Scientist: The target is a carboxymuconolactone decarboxylase-like domain-containing protein from leotiomyceta.

Target sequence: MPLDESQEQLRQQFIGLRGLWTPEWEAILTLSPAYFEAYLKLRAASQNKNHLQPKVQEFIFIAVAASPTHIHVPGIKAHIQAALKLGATTAEITEVIGLTTLLGIHTVTLGAPILLELMEEEGIVHSSGVDESERQRIKDSFIRQRGFWTDTWNPILDFDPHFFQAYVDFSSLPSKTNVLNPKDRELITCAFDAATTHLYARGTKIHMRNALKLGATPGEIMEMLELTMLMGIDGVVVASPLLLNQLELEETRPNGTNSEEVVEAEGARPETNHHF

Starting minibinder: SIDDILDDLFEKNTALAEEDEDFEELGMTIGFDADAGAQNILNQAQTLAVYADNSLKEMEEEGDDDEDLKEAYEEVKEAAEALIEALEEELAQ

Predicted complex (target, then binder):
């Protein structure tokens, strides 16, 4: 059925906030116009502050949606499209997506020192299979590609230097283009550390402080957090069309209008029960 | 040479990372690739200089008396500024 006038006004408000109109969003509007309108007000309250440029707002949305702890495909598609319409380059979007891979190495930086500690306690010996000159060459390769060394890497360098070399080569590729503003990189990284699916308080604090040292304002940081919290809608985006499809299937059940298990106690309610 | 200045900066960065977890994490996010183009290296050196200068100002404002950390930041700032000067000279030619 076509949208009525009030529904079309809400659709236009969503598009005005750079929303991509899809069957998922139409399902939300169909199920609960009041919920949809409340979401728009929430989104506008953060997005329309414009402490961050619209393109940077979209980079935050992309990174949170693409984060390995979340992976919300509808959001990734919508916000890549919005970023491109705002003039974002392929290089910029590639760097934004690439930043989310930073979360992957945390398994190693956490786990490798624990493994080495337990091996020492248990008297277990491991040989890396490389001599000291090759170990040093790999360490020097890291320094050349990252501009510093830290003992955080000693456990993986000592245990699996071949893997570490591969990681150094892999993780250094996005920084060779280096087209994102350093402040924005810290804000984007802070966003997916703070995201509901990760809630990494230590990383959030460090990247937030680094963003401040790079010139971010408190308003920019609060806006980044407010934009990030909007990820909370993503379950509704996925679930709403599934609910509508199931309701349509129930309407076509062979037993027809079986009023006895009714539903007659609720005869007046189908259209009023779509609130979230 | 620019390579000698880069090597000096990287030693100073390493010393600062030992003193400051915030700097260590910045380095993992931003990176600094000696094999990148001259303009890219210049941009990164400018970022390091700004970061170090603002960190020193914050320490002074808060009354932070960590002399080792202050020295580590001062050395990175000076090395980054030397690299900026050398690269600006090269790019102007």
């Amino acid at each position: 059925m076509p949208l009525d006038e009030s529904q079309e006004q809400l659709r236009q408000q969503f598009i005005g906030l750079r929303g991509l109109w899809t069957p998922e969003w139409e399902a939300i509007l169909t199920l609960s116009p009041a919920y949809f309108e409340a979401y728009l007000k929430l989104r506008a309250a953060s997005q329309n502050k414009n402490h961050l440029q619209p393109k940077v707002q979209e980079f935050i949305f992309i990174a949170v949606a693409a984060s390995p702890t979340h992976i919300h495909v509808p959001g990734i598609k919508a916000h890549i499209q919005a970023a491109l319409k705002l003039g974002a380059t392929t290089a910029e979007i590639t760097e934004v997506i690439g930043l989310t891979t930073l979360l992957g190495i945390h398994t190693v930086t956490l786990g490798a020192p624990i493994l080495l500690e337990l091996m020492e306690e248990e008297g277990i010996v491991h040989s890396s299979g490389v001599d000291e000159s090759e170990r040093q060459r790999i360490k020097d390769s890291f320094i050349r590609q990252r501009g510093f060394w830290t003992d955080t890497w000693n456990p993986i360098l000592d245990f699996d230097p071949h893997f570490f070399q591969a990681y150094v080569d892999f993780s250094s590729l996005p920084s060779k283009t280096n087209v994102l503003n350093p402040k924005d990189r810290e804000l984007i990284t802070c966003a997916f550390d703070a995201a509901t699916t990760h809630l990494y308080a230590r990383g959030t604090k460090i990247h937030m402080r680094n963003a401040l040292k790079l010139g971010a304002t408190p308003g920019e940081i609060m806006e980044m957090l407010e934009l990030t919290m909007l990820m909370g809608i993503d379950g509704v985006v996925v679930a709403s069309p599934l609910l509508l499809n199931q309701l349509e299937l129930e309407e076509t059940r062979p037993n027809g209008t079986n009023s006895e298990e009714v539903v007659e106690a609720e005869g007046a309610r189908p259209e009023t029960n779509h609130h979230f | 040479s620019i390579d000698d200045i880069l090597d000096d900066l990287f030693e100073k960065n390493t010393a600062l990372a030992e003193e400051d977890e915030d700097f260590e994490e910045l380095g993992m996010t931003i990176g600094f690739d000696a094999d990148a183009g001259a303009q890219n290296i210049l941009n990164q050196a400018q970022t390091l200089a700004v970061y170090a200068d603002n960190s020193l100002k914050e320490m002074e404002e808060e009354g932070d008396d960590d002399e080792d950390l202050k020295e580590a930041y001062e050395e990175v700032k000076e090395a980054a500024e030397a690299l900026i000067e050398a690269l600006e000279e090269e790019l102007a030619q």

All structures and effects here are computed rather than measured, with each effect reflecting how a model rates the predicted interface.

What does alanine in place of the binder's Gly27 do?

Colleague: It scores above the starting design and becomes the parent. Gly27, in the second helix, only grazes the target's Arg146 and Phe148. Alanine packs against Phe148, as the binder's Glu24 and Met28 now do too. The methyl probably fills a small gap while steadying the helix.

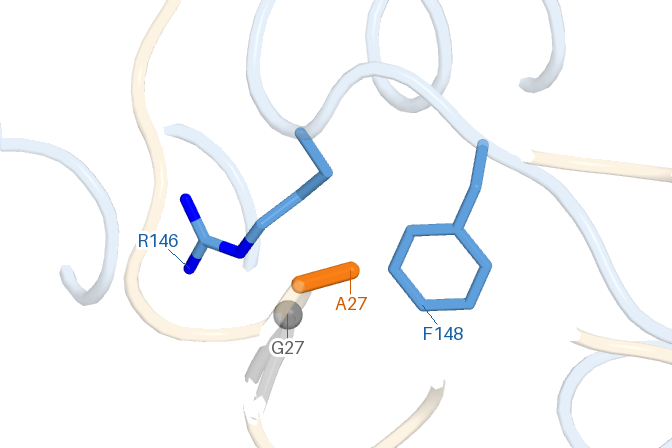
Alanine in place of Gly27 beside Arg146 and Phe148, with the old residue gray, the new one orange and the target blue. Each close-up shows one of several predicted models, with close polar atoms joined by dashes; a bond that most other predictions lack is treated as absent in the text.

Scientist: Next come methionine in place of Glu18, phenylalanine in place of Met28, leucine in place of Ile30 and serine in place of Asp64.

Colleague: Predicted affinity increases, and all four carry forward. Phe28 keeps methionine's contacts with the target's Arg146, Phe148 and Trp153, trading Phe142 for Leu102. A ring plausibly suits that largely hydrophobic patch. Met18 packs on the target's Thr150, while Leu30 makes little contact and Ser64 nothing steady. No single mutation can claim the gain.

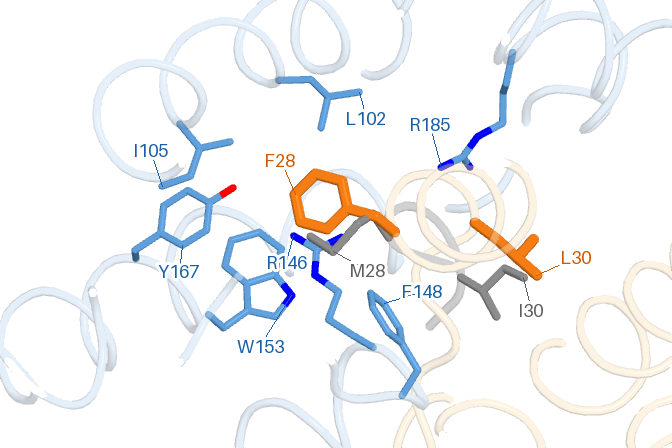
Phenylalanine in place of Met28 and leucine in place of Ile30, with target residues including Leu102, Phe148, Trp153 and Arg185.

Scientist: And aspartate in place of Leu30?

Colleague: That ranks far lower, and the model cannot place the binder reliably. Leu30, in the loop after the second helix, only brushes the target's Ser175 and Arg185, so contacts explain little. A charge may be costly there despite the nearby arginine.

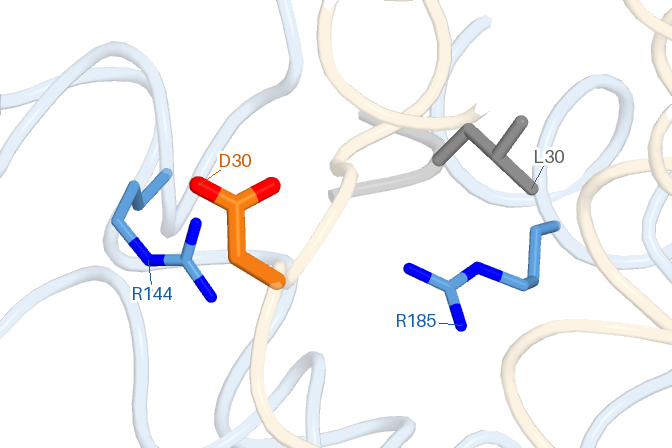
Aspartate in place of Leu30, overlaid on the parent's pose near the target's Arg144 and Arg185.

Scientist: What about phenylalanine in place of Asn40, in the third helix?

Colleague: It scores about level with the parent, which stays. A hydrogen bond to the backbone of the target's Lys176 gives way to packing on Asn178, perhaps an even exchange.

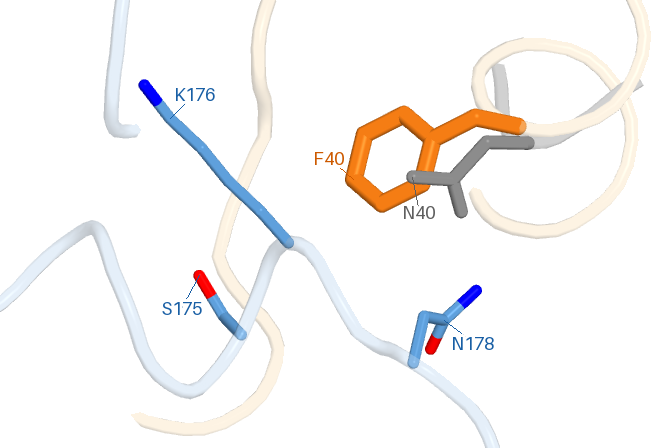
Phenylalanine in place of Asn40, with the target's Ser175, Lys176 and Asn178.

Scientist: The next step puts tyrosine in place of Gln44 and alanine in place of Leu87.

Colleague: The pair ranks higher and gives the new parent. Gln44 skims the target's Asn178, Tyr44 skims Arg146 and Gly147, and position 87 has no lasting contact either way. The binder's loop shifts, though: Leu30 packs on the target's Pro182, and Phe32 moves its backbone bonding from Arg146 and Gly147 to Ser175. The benefit may be indirect.

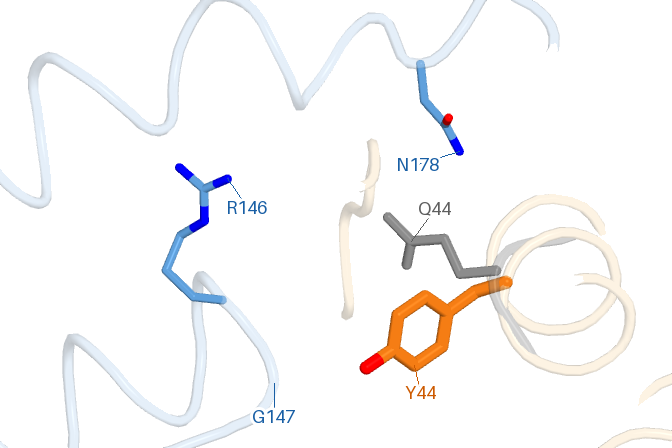
Tyrosine in place of Gln44, with the target's Arg146, Gly147 and Asn178.

Scientist: Suppose we have valine in place of Glu25, threonine in place of Leu30, valine in place of Ala34 and leucine in place of Tyr51.

Colleague: Predicted affinity decreases sharply. Val25 cannot hydrogen-bond to the target's His207, Thr30 leaves Pro182, and Leu51 loses tyrosine's bond and packing with Asn210. Val34 gains packing on the target's Arg144. Any of the losses could be responsible.

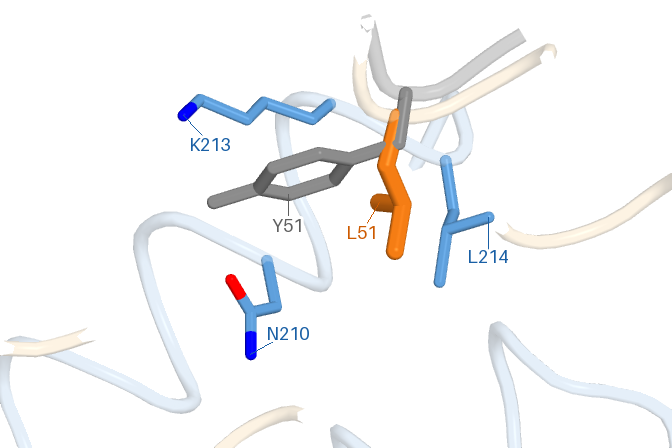
Leucine in place of Tyr51, with the target's Asn210, Lys213 and Leu214.

Scientist: How about asparagine in place of Phe10 and aspartate in place of Asn54?

Colleague: They score far below the parent, with no dependable pose. Phe10, in the first helix, rests on the target's Ile143 and Gly147, which a small polar group probably covers poorly. Asn54 bonds to the backbone of the target's Lys213, and aspartate lacks its hydrogen-donating amide. Either could matter.

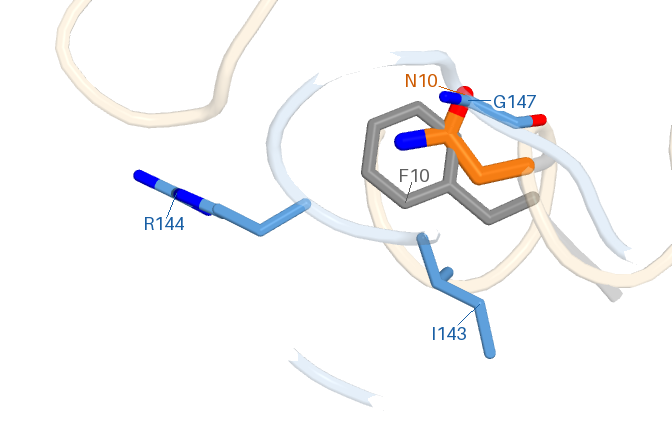
Asparagine in place of Phe10, overlaid on the parent's pose by the target's Ile143, Arg144 and Gly147.

Scientist: And threonine in place of both Asp22 and Ala27?

Colleague: That design ranks much lower. Thr22 gives up the salt bridge to the target's Arg209. Thr27 adds contacts with Arg146 and Trp153, but the binder's Glu24 and Glu25 lose hydrogen bonds to the target's Thr150 and His207. The lost charge or crowding at position 27 may be to blame.

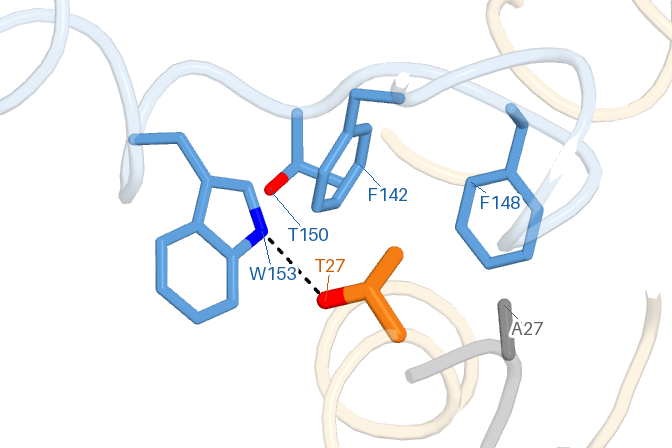
Threonine in place of Ala27, with the target's Phe142, Phe148, Thr150 and Trp153.

Scientist: Now take aspartate in place of Glu24, lysine in place of Glu25, phenylalanine in place of Leu30 and glutamine in place of Phe32.

Colleague: Predicted affinity decreases steeply. The shorter Asp24 loses hydrogen bonds to the target's Thr150 and Thr152, and Lys25 loses His207. Phe30 still packs on Pro182, while Gln32 bonds to the backbone of Arg144 rather than Ser175. The glutamates' reach and charge may matter, though neither is isolated.

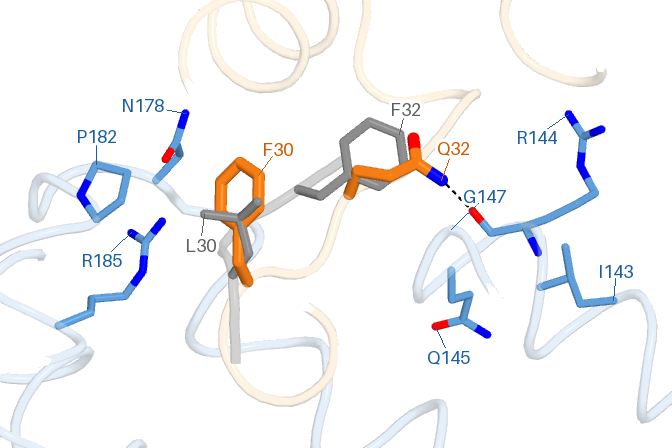
Glutamine in place of Phe32 and phenylalanine in place of Leu30, with target residues including Arg144, Pro182 and Arg185.

Scientist: What does methionine in place of Phe10 do?

Colleague: It scores below the parent. Methionine touches the same target residues, Ile143 and Gly147, so hydrophobicity alone seems insufficient. A flat, rigid ring may fit that surface better.

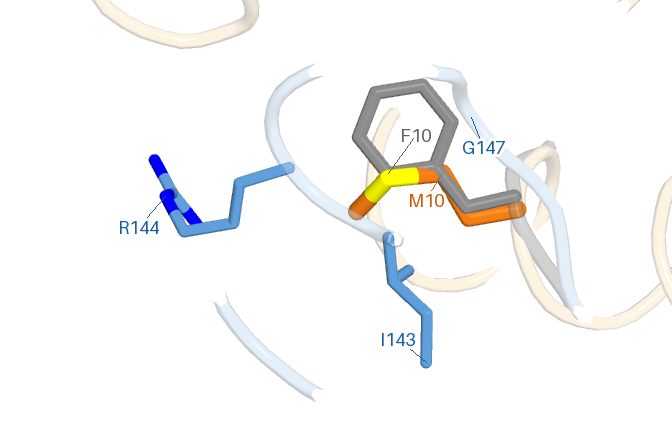
Methionine in place of Phe10, with the target's Ile143, Arg144 and Gly147.

Scientist: Consider threonine in place of Met18, glutamate in place of Thr29, histidine in place of Tyr44 and tryptophan in place of Tyr73.

Colleague: Together they rank lower. Thr29 packs on the target's Leu102 and hydrogen-bonds to Glu186. Glu29 bonds to His207 instead and brings its negative charge close to Glu186. Repulsion is a plausible cause, but unproven; the other three positions make only glancing contact before and after.

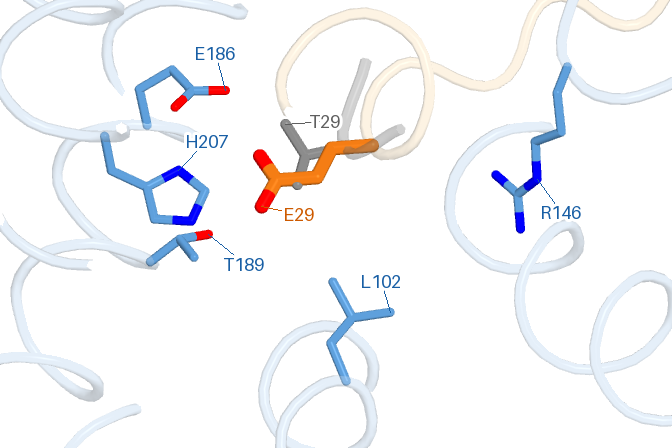
Glutamate in place of Thr29, with target residues including Leu102, Glu186 and His207.

Scientist: And glycine in place of Ala36, in the loop?

Colleague: Predicted affinity increases, making this the parent. Neither residue holds a target contact, but the binder's Gly31 gains a backbone hydrogen bond to the target's Asn178, and Asn40 bonds to the backbone of Lys176 again. Glycine's flexibility may let the loop settle.

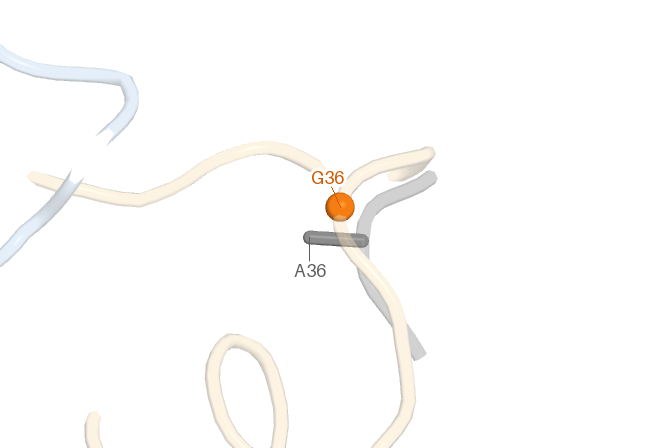
Glycine in place of Ala36, with no target residue near enough to draw.

Scientist: What about isoleucine in place of Leu26?

Colleague: It scores far below the parent. Both pack on the target's Glu186, but the bonds from the binder's Gly31 and Asn40 disappear. Branching next to the backbone may disturb the second helix and following loop, though the contacts hardly explain so large a drop.

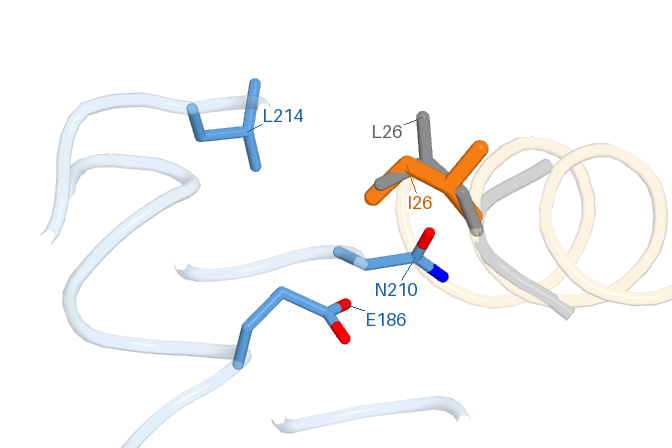
Isoleucine in place of Leu26, with the target's Glu186, Asn210 and Leu214.

Scientist: And glutamine in place of Tyr44?

Colleague: The reversal ranks far lower, so tyrosine itself matters in this parent. Both residues touch the target only lightly, yet with glutamine the binder's Gly31 loses its bond to Asn178, and Asn40 switches there from Lys176. The ring probably helps position the loop.

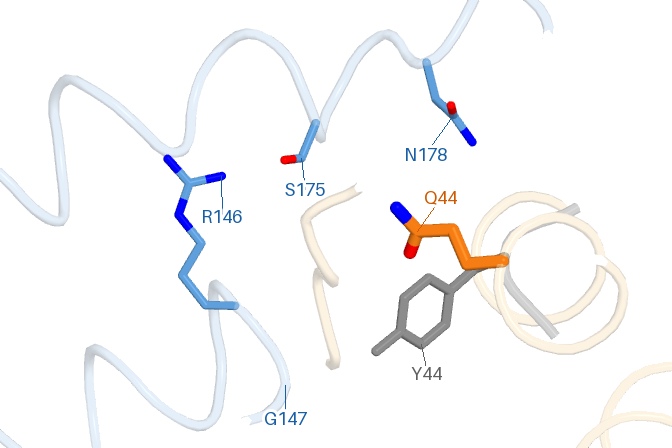
Glutamine in place of Tyr44, with the target's Arg146, Gly147, Ser175 and Asn178.

Scientist: Which design is best overall?

Colleague: The parent carrying Met18, Ala27, Phe28, Leu30, Gly36, Tyr44, Ser64 and Ala87. It ranks far above the start, with a confidently predicted interface.

Final sequence: SIDDILDDLFEKNTALAMEDEDFEELAFTLGFDADGGAQNILNYAQTLAVYADNSLKEMEEEGSDDEDLKEAYEEVKEAAEALIEAAEEELAQ

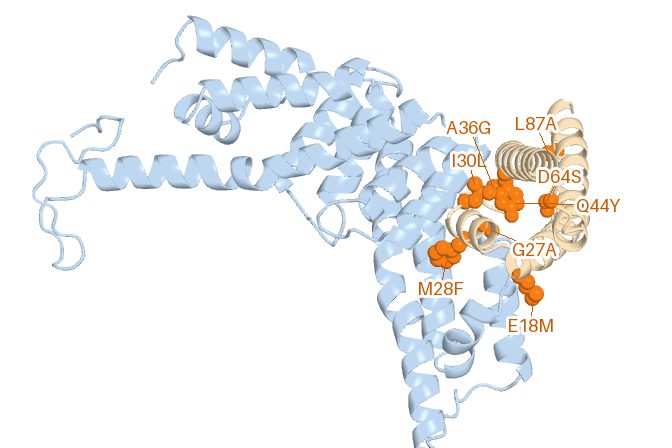
The final complex, with the target pale blue, the binder pale orange and mutated side chains as orange spheres.

Scientist: So what does this target want from a binder?

Colleague: The predictions favor an aromatic ring at binder position 10 against the target's Ile143 and Gly147, and alanine at 27 against Phe148. Around the binder's loop, they favor leucine at 26 and 30, glycine at 36 and tyrosine at 44.

Changes made in groups give weaker support for Phe28 in the hydrophobic patch and for the binder's polar anchors: Asp22 to the target's Arg209, Glu24 to Thr150 and Thr152, Glu25 to His207, Thr29 to Glu186, Tyr51 to Asn210 and Asn54 to Lys213.

They argue against methionine at 10, isoleucine at 26, aspartate at 30, glutamine at 44 and, more tentatively, a negative charge at 29 beside the target's Glu186.